Tuning a minibinder against a Fusobacterium filamentous hemagglutinin domain

The surface this binder covers is a set of beta strands and connecting loops near the end of the target chain, where hydrophobic side chains lie among charged ones. The target is a filamentous hemagglutinin N-terminal domain-containing protein from Fusobacterium, and the sequence shown may be just one domain of it.

Target sequence: PIVNVSTPNHRGISVNEFLEYNIGKEGQVLNNADNVGRSHLAGLIHANPNLAPNQAANLIVLQVNGSNRSQIEGYLEALSREKVDVILSNENGLYINNGGTINIKNFTTTTGKVSLKDGDIVGIDVEKGRIAIGPKGLDVSNANYVEFLSKTLELA

Starting minibinder, 85 residues: SPRVAFISVTVANGDGVIPIELEIFNNDDDDDDDDDDYFILLRLFPSEGAKPPSFSDVTKALMEALERDFRLSRFRRRIRFFRRR

Predicted structure:
């Protein structure tokens, strides 16, 4: 599946809200491309209509507001001219098993709520939630760093 | 939030290493002396061109570091290790 990320704000941050957010075995592409591009997971993809030329996001926030944890069981790819930072937030937790990233600079998963002020992130408020990583793990080899921010952390 | 613990280890990964940082922060900013209100940051810094790490090796390295430092025993319920293999 392909997600056309929302128009970035004046700080270059694209904020995308979901009731549920899961990644299956086929993976998911975050389309941060201001022109047609070729993704590893989905091949050729049209430019994201939410992006003006040269106006791709420098940070993509995926904020899950529903009641279910996120199940991350495939690769997350950013289709983007430049590697982009991604934050995936779900206060109800995340389960990661057989995951990975493609073309993401810094990848953050968190159970904290992302707070913005004047278009800029001012904090991540962690009040609850667990990030669990299953036996098939997460391929971190393509990122500059990968981080997990939560109340509890369960590792296989 | 003030940091109350810091662990820095490395995991061998083929021809290279992966630095790993585990930080524990106090999430309580009020006058209440409830020490149970904290959160965890785990960060991995894979080297460019390195092989994908086995996450079980990350788990093993963190478990060994936590067992080595008795001051961290109070955080055991926040960091759980379910499988080694």
């Amino acid at each position: 599946p392909i997600v056309n990320v929302s128009t970035p704000n004046h700080r270059g941050i694209s904020v995308n809200e979901f009731l549920e957010y899961n990644i299956g075995k086929e993976g998911q592409v975050l389309n941060n491309a201001d022109n047609v591009g070729r993704s590893h997971l989905a091949g050729l993809i049209h430019a994201n209509p939410n992006l003006a030329p040269n106006q791709a996001a420098n940070l993509i926030v995926l904020q899950v507001n529903g009641s279910n944890r996120s199940q991350i069981e495939g690769y997350l790819e950013a289709l983007s001219r430049e590697k982009v930072d991604v934050i995936l937030s779900n206060e109800n937790g995340l389960y990661i098993n057989n995951g990975g990233t493609i073309n993401i600079k810094n990848f953050t998963t968190t159970t904290g709520k992302v707070s913005l002020k004047d278009g800029d992130i001012v904090g991540i408020d962690v009040e609850k939630g667990r990030i669990a990583i299953g036996p098939k793990g997460l391929d971190v080899s393509n990122a500059n760093y990968v981080e997990f921010l939560s109340k509890t952390l369960e590792l296989a | 939030s003030p940091r109350v613990a810091f662990i820095s280890v490395t995991v061998a990964n083929g021809d290279g290493v992966i630095p790993i940082e585990l930080e524990i922060f106090n999430n309580d900013d009020d006058d209440d002396d409830d020490d149970d209100d904290y959160f965890i940051l785990l960060r991995l810094f894979p080297s460019e061109g390195a092989k994908p790490p086995s996450f079980s090796d990350v788990t093993k390295a963190l478990m060994e570091a936590l067992e080595r430092d008795f001051r961290l025993s109070r955080f055991r319920r926040r960091i759980r290790f379910f499988r080694r293999r």

Nothing here is measured in a lab: both the structures and the effect of each swap are computed predictions.

At the start, the binder's third strand pairs with the target, the backbones of binder I40, L42 and L44 hydrogen bonding to target S150, F148 and V146. Its fourth strand pairs with target L153 and L155, and its first helix lays F55 against target I133, F148 and L155. Each design is made from, and compared with, the best one so far, called the reference. Swaps are always in the binder, and any residue numbered above 85 belongs to the target.

Once I79V is in the sequence, predicted affinity is about unchanged. Binder I79, on the fourth strand, only grazes target L153, and the shorter valine does the same, so there seems to be little contact to lose. The starting design remains the reference.

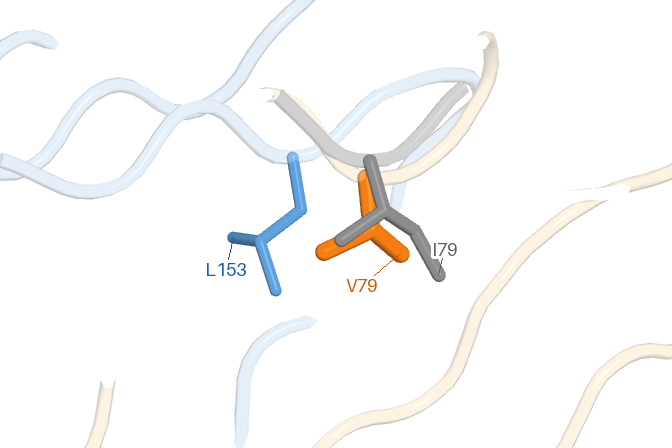
Binder swap I79V beside target L153, with the old side chain in gray, the new one in orange and the target in blue. Throughout, dashed lines are the polar contacts of just the one model drawn; only those that persist from model to model count as bonds in the text.

For the L44K variant, the computed verdict is strongly detrimental. Binder L44 pairs with the backbone of target V146 and rests against the ring of F148, whereas the lysine variant cannot be placed reliably on the target. A likely reason is the cost of pulling a charged group out of water and into a hydrophobic site. Leucine stays.

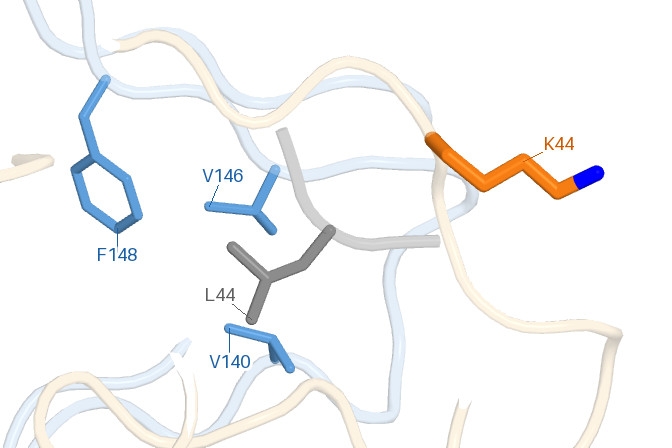
L44K laid onto the reference pose, with target V140, V146 and F148.

Under R83Y, the modelled interface becomes neither clearly stronger nor weaker. Position 83 lies in a binder loop, where neither arginine nor tyrosine keeps a lasting contact with the target. Binder T59 stops packing against target A156, at no evident cost, and the swap is not kept.

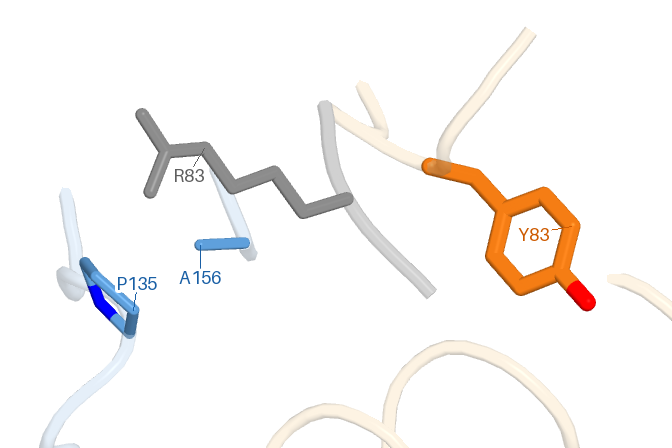
R83Y shown with target P135 and A156.

Once F55W is in place, predicted affinity is higher. On the binder's first helix, tryptophan keeps the phenylalanine's contacts with target I133 and F148, trades L155 for G137, and adds a hydrogen bond to the backbone of L138. Binder R78 also settles against target K151. The site plausibly suits a larger aromatic ring that can also donate a hydrogen bond, as phenylalanine's cannot. This design becomes the reference.

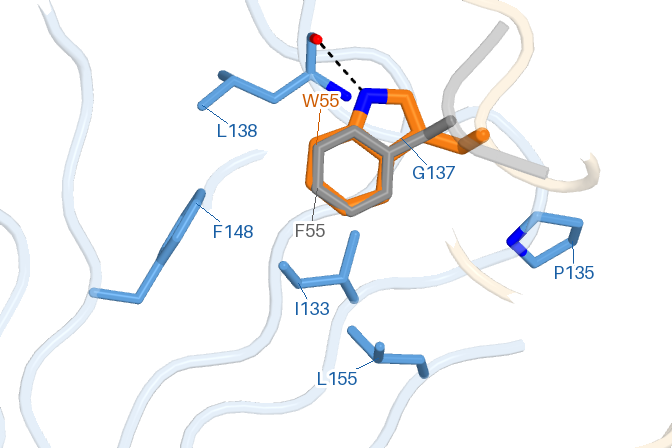
F55W among target I133, P135, G137, L138, F148 and L155.

The N27V/E48M/L62M/R80K variant is predicted to be detrimental. Valine cannot replace the hydrogen bond from binder loop residue N27 to the backbone of target V126, and it merely brushes K151. In another loop, M48 loses the glutamate's faint contact with target S141, while M62 on the first helix sits more closely against L155. K80 preserves the arginine's contacts, and binder W55 loses its bond to target L138. The missing hydrogen bonds may explain the decline, but no single swap can be blamed, and none is kept.

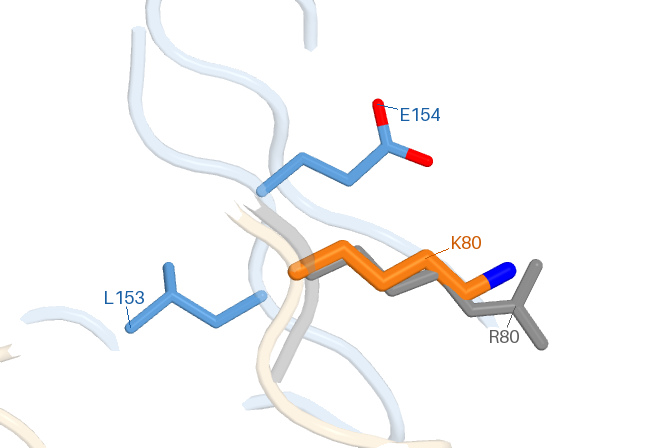
R80K next to target L153 and E154.

Under L42D/L44E/E48G/P52A, the interface is expected to become far weaker. No dependable bound arrangement emerges, so only the old contacts offer clues. Both binder leucines lie against target F148, and L42 also reaches L153. In the loop beyond, binder E48 skims target S141 and P52 meets D139 and S141. Placing carboxylates on a hydrophobic patch is the likeliest problem, though the loop swaps may contribute. The reference stands.

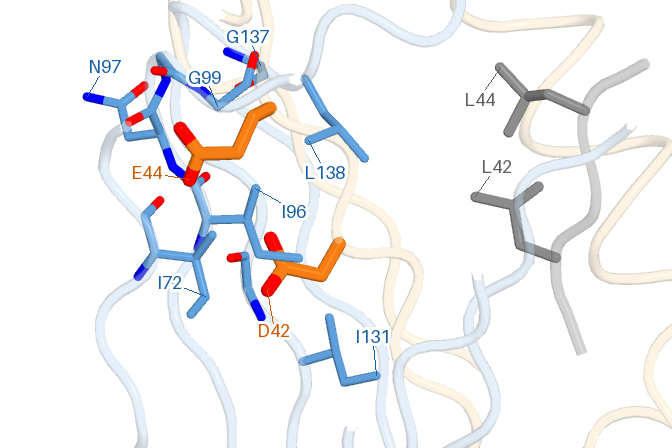
L42D/L44E laid onto the reference pose, with target residues including I72, I96, I131 and L138.

With N27R/I40V/F45T/R78L in the sequence, predicted affinity rises. Binder R27 keeps the hydrogen bond to the backbone of target V126 and adds salt bridges to D125 and E127, a natural match between a long positive side chain and an acidic patch. V40 and, on the second helix, L78 retain their backbone bonds but give up side-chain packing along target K151 to L153. T45 touches target Y145 as phenylalanine did. Elsewhere, binder L44 gains target V140, W55 loses its bond to L138, and R80 comes away from E154. The salt bridges are an appealing explanation, but the gain belongs to the whole set, which joins W55 in the new reference.

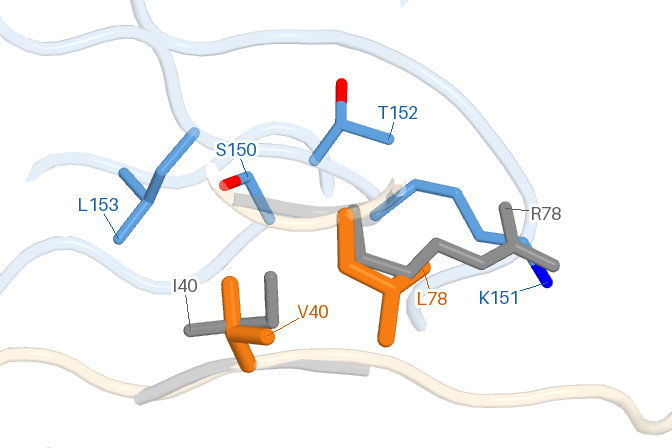
I40V/R78L along target S150, K151, T152 and L153.

Tried on this reference, I79V is computed to be inconsequential. Either side chain again makes only glancing contact with target L153, so the neighbouring swap at binder position 78 does not appear to make the extra methyl group matter. Isoleucine stays.

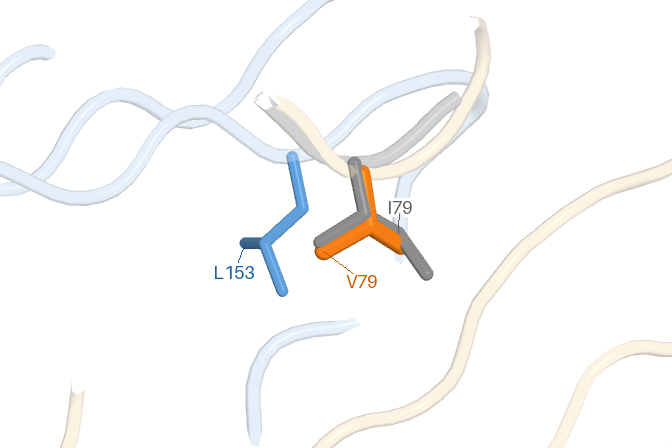
I79V shown with target L153.

Under R43M/L44K/A50E/F81Y, the predicted interface becomes much weaker. In the reference, binder R43 forms a salt bridge with target E147, L44 lies against V140 and F148, loop residue A50 grazes S141, and F81 covers L155. The variant has no trustworthy placement to compare with these. Methionine cannot form the salt bridge, but L44K caused a similar collapse alone and could be enough here, so little is learned about its companions. All are discarded.

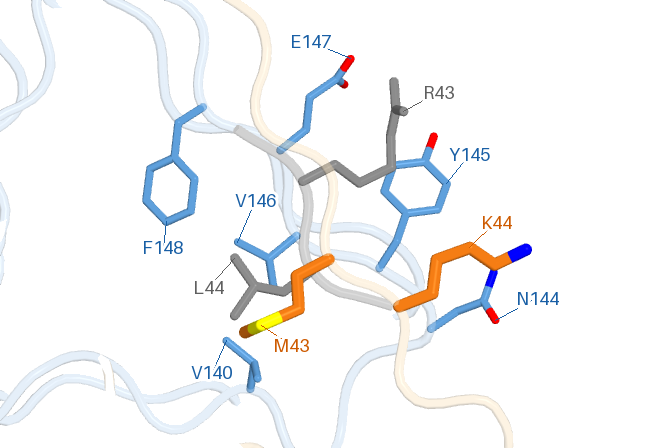
R43M/L44K with target V140 and N144 through F148.

Once P19R/D35P/R80E/F82R is introduced, affinity is predicted to be higher. On the fourth strand, binder R80 sat near the like charge of target R130, and E80 turns that into a salt bridge, although it now lies near the negative E154. Binder R82 forms a salt bridge with that same E154, possibly offsetting the repulsion, and also touches A156 and pairs with the backbone of L155. Positions 19 and 35 have no lasting target contact before or after.

The surroundings adjust too. Binder W55 gains target L155 and a hydrogen bond to the backbone of A156, and I79 closes on L153, while L44, T45 and P46 shed some packing. Better charge matching probably drives the gain, though no swap is tested alone. The whole set is carried forward as the reference.

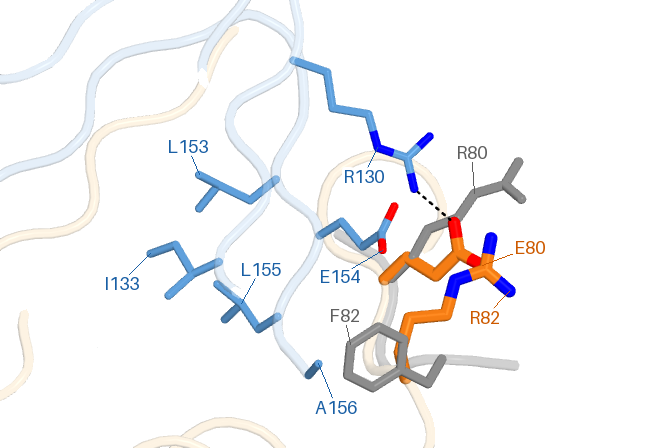
R80E/F82R with target R130, I133 and L153 through A156.

The computed verdict on R43H/P46T/E80I/R82Y is detrimental. Binder H43 offers target E147 a hydrogen bond in place of a salt bridge, and I80 and Y82 keep their backbone pairing but lose the salt bridges to R130 and E154. At the end of the third strand, T46 adds hydrogen bonds to the backbone of target A143 and N144, while binder W55 exchanges L155 and A156 for F148. The new bonds apparently do not make up for the lost charge pairs, and the reference is retained.

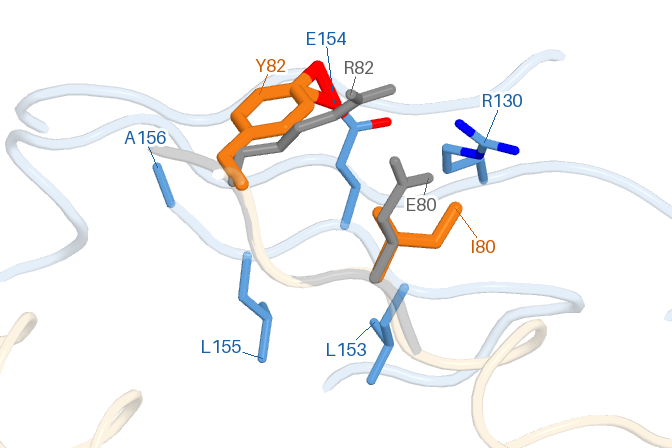
E80I/R82Y with target R130 and L153 through A156.

Under L22K/V40Y/L42I/P46F, the modelled interface weakens sharply. In the reference, binder V40 and L42 meet target L153, which L22 on the second strand also skims. L42 additionally touches F148 and L155, and P46 rests on V140. The variant's position on the target is too uncertain to read. A new charge, bulkier rings and a differently branched side chain could each disturb this hydrophobic packing, so the cause stays open and the design is dropped.

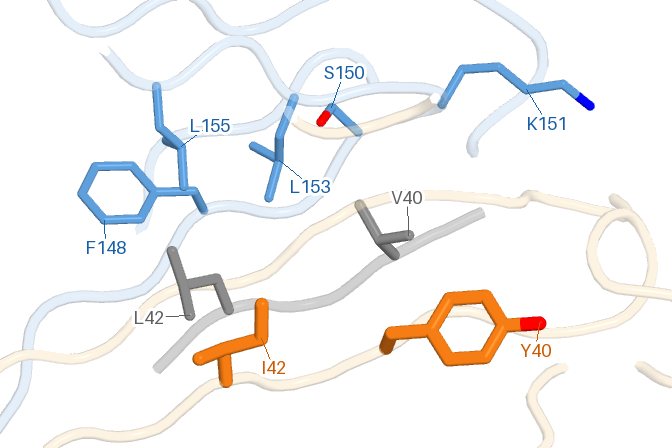
V40Y/L42I laid onto the reference pose, with target F148, S150, K151, L153 and L155.

With F39R/L42Q/R43Y/E80D in the sequence, expected affinity is far lower. The binder shifts, and positions 39, 42 and 43 of its third strand lose their hold on target V126, F148, E147 and their neighbours. Binder R27 leaves its acidic patch, while A5 and F6 come into contact with target K151. D80 keeps its backbone pairing but has no salt bridge to R130 and remains near E154. Making F39 and L42 polar plausibly releases the strand, although the swaps cannot be separated. None is kept.

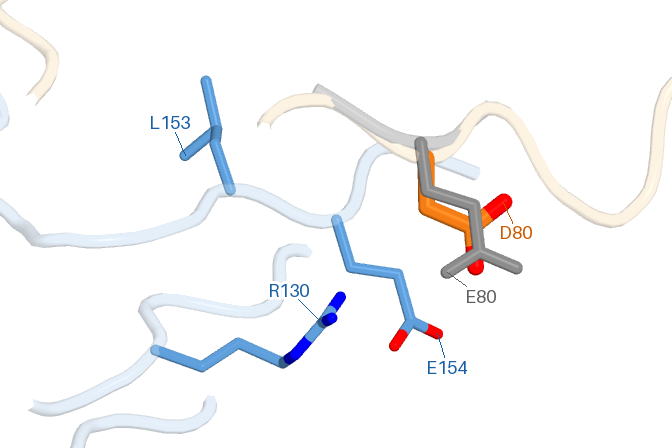
E80D with target R130, L153 and E154.

The L44P variant is predicted to be detrimental. Proline still touches target F148, keeps a backbone hydrogen bond with V146 and now packs against that residue too. Farther off, binder W55 loses L155 and A156 while gaining F148, and R82 loses A156. Proline has no backbone NH and fits strand geometry poorly, which may explain the loss, while its nonpolar ring may be why the penalty is milder than with lysine. The reference keeps leucine.

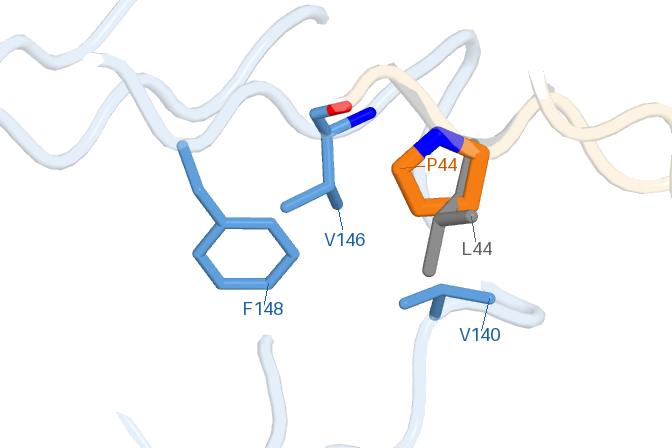
L44P with target V140, V146 and F148.

Under L41V/L42F/R43K/L44Y, the interface is computed to become far weaker. The third strand's backbone pairing survives, but each new side chain gives something up. Binder V41 no longer reaches target E147, F42 loses L155, K43 lacks the salt bridge to E147, and Y44 lies against V140 instead of F148. Binder F39 and I79 also lose target L149 and L153, respectively. This suggests that the strand needs particular shapes, and that keeping roughly the same chemistry is not enough. The design is set aside.

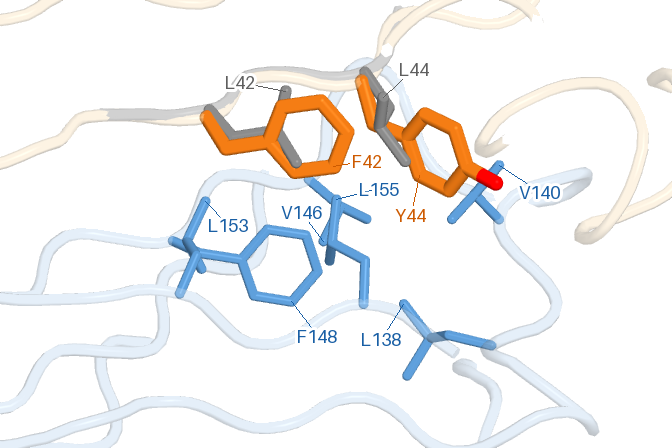
L42F/L44Y with target L138, V140, V146, F148, L153 and L155.

Once L22Y/D37G/I79W/E80F is in place, predicted affinity is lower. Binder Y22 and G37 stay at the margins of target L153 and K151, like the residues they replace. W79, despite its size, makes less contact with L153 than isoleucine did. F80 lies against target R130 and E154 but cannot form a salt bridge. Binder V40 also loses L153, and W55 loses L155 and A156. The lost charge pair and looser packing may both contribute, and the reference is unchanged.

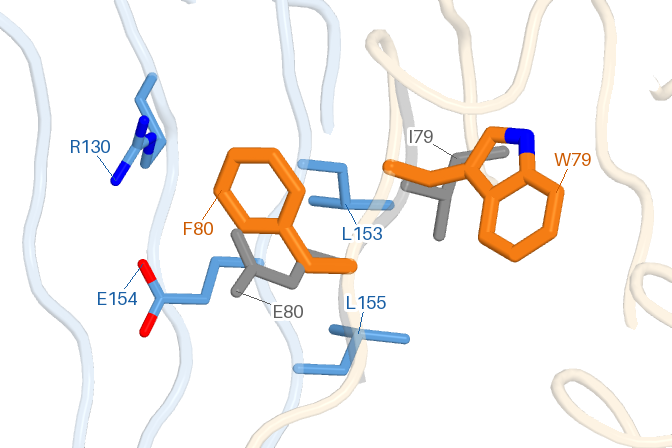
I79W/E80F with target R130, L153, E154 and L155.

For L42P, the computed verdict is strongly detrimental. Proline retains a backbone hydrogen bond and side-chain contact with target F148, but does not reach L153 or L155 as leucine does. The losses spread: binder V40 leaves L153, L44 leaves F148, and R27 loses its bond to V126. Because this swap is made alone, it shows that the prediction is sensitive to position 42 itself, probably through both side-chain reach and strand shape. It is not kept.

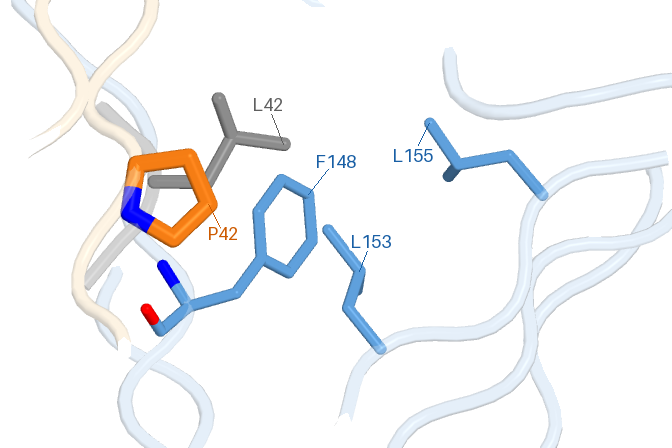
L42P with target F148, L153 and L155.

The best design overall is the standing reference, which carries P19R/N27R/D35P/I40V/F45T/F55W/R78L/R80E/F82R. It is predicted to bind far better than the starting design, and its interface is modelled with confidence.

Final sequence: SPRVAFISVTVANGDGVIRIELEIFNRDDDDDDDPDDYFVLLRLTPSEGAKPPSWSDVTKALMEALERDFRLSRFRRLIEFRRRR

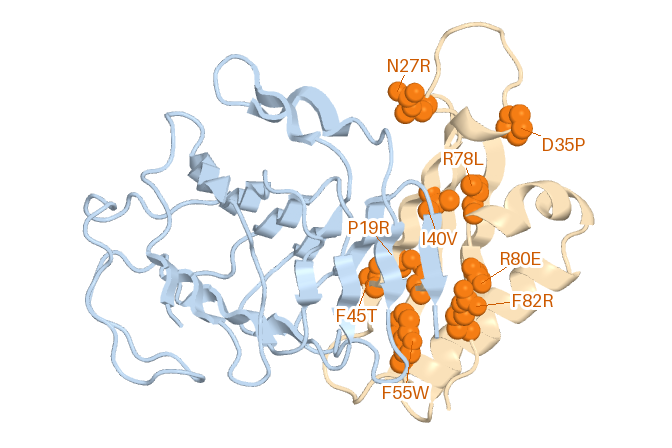
The whole final complex, with the target in pale blue, the binder in pale orange and the side chains that differ from the start as orange spheres.

For this target, the predictions favor a binder that pairs its strands with the backbone from target V146 to L155 and covers the hydrophobic side chains of F148, L153 and L155. Leucines at binder positions 42 and 44 are central, since every design that replaces either fares worse. Nonpolar side chains at 39, 40, 41, 46, 79 and 81 extend the packing, and at 55 tryptophan is preferred to phenylalanine, the only gain traced to a single swap.

Around that core, the predictions favor complementary charges: arginine at binder 27 by target D125 and E127, arginine at 43 for E147, glutamate at 80 for R130 and arginine at 82 for E154. These preferences come from combined swaps and are individually less certain. Valine at 79 and tyrosine at 83 make little difference where tried. The things to avoid are charge or proline at 42 and 44, and, on the weaker evidence of grouped swaps, polar or bulkier replacements in that hydrophobic core and the loss of the surrounding salt bridges.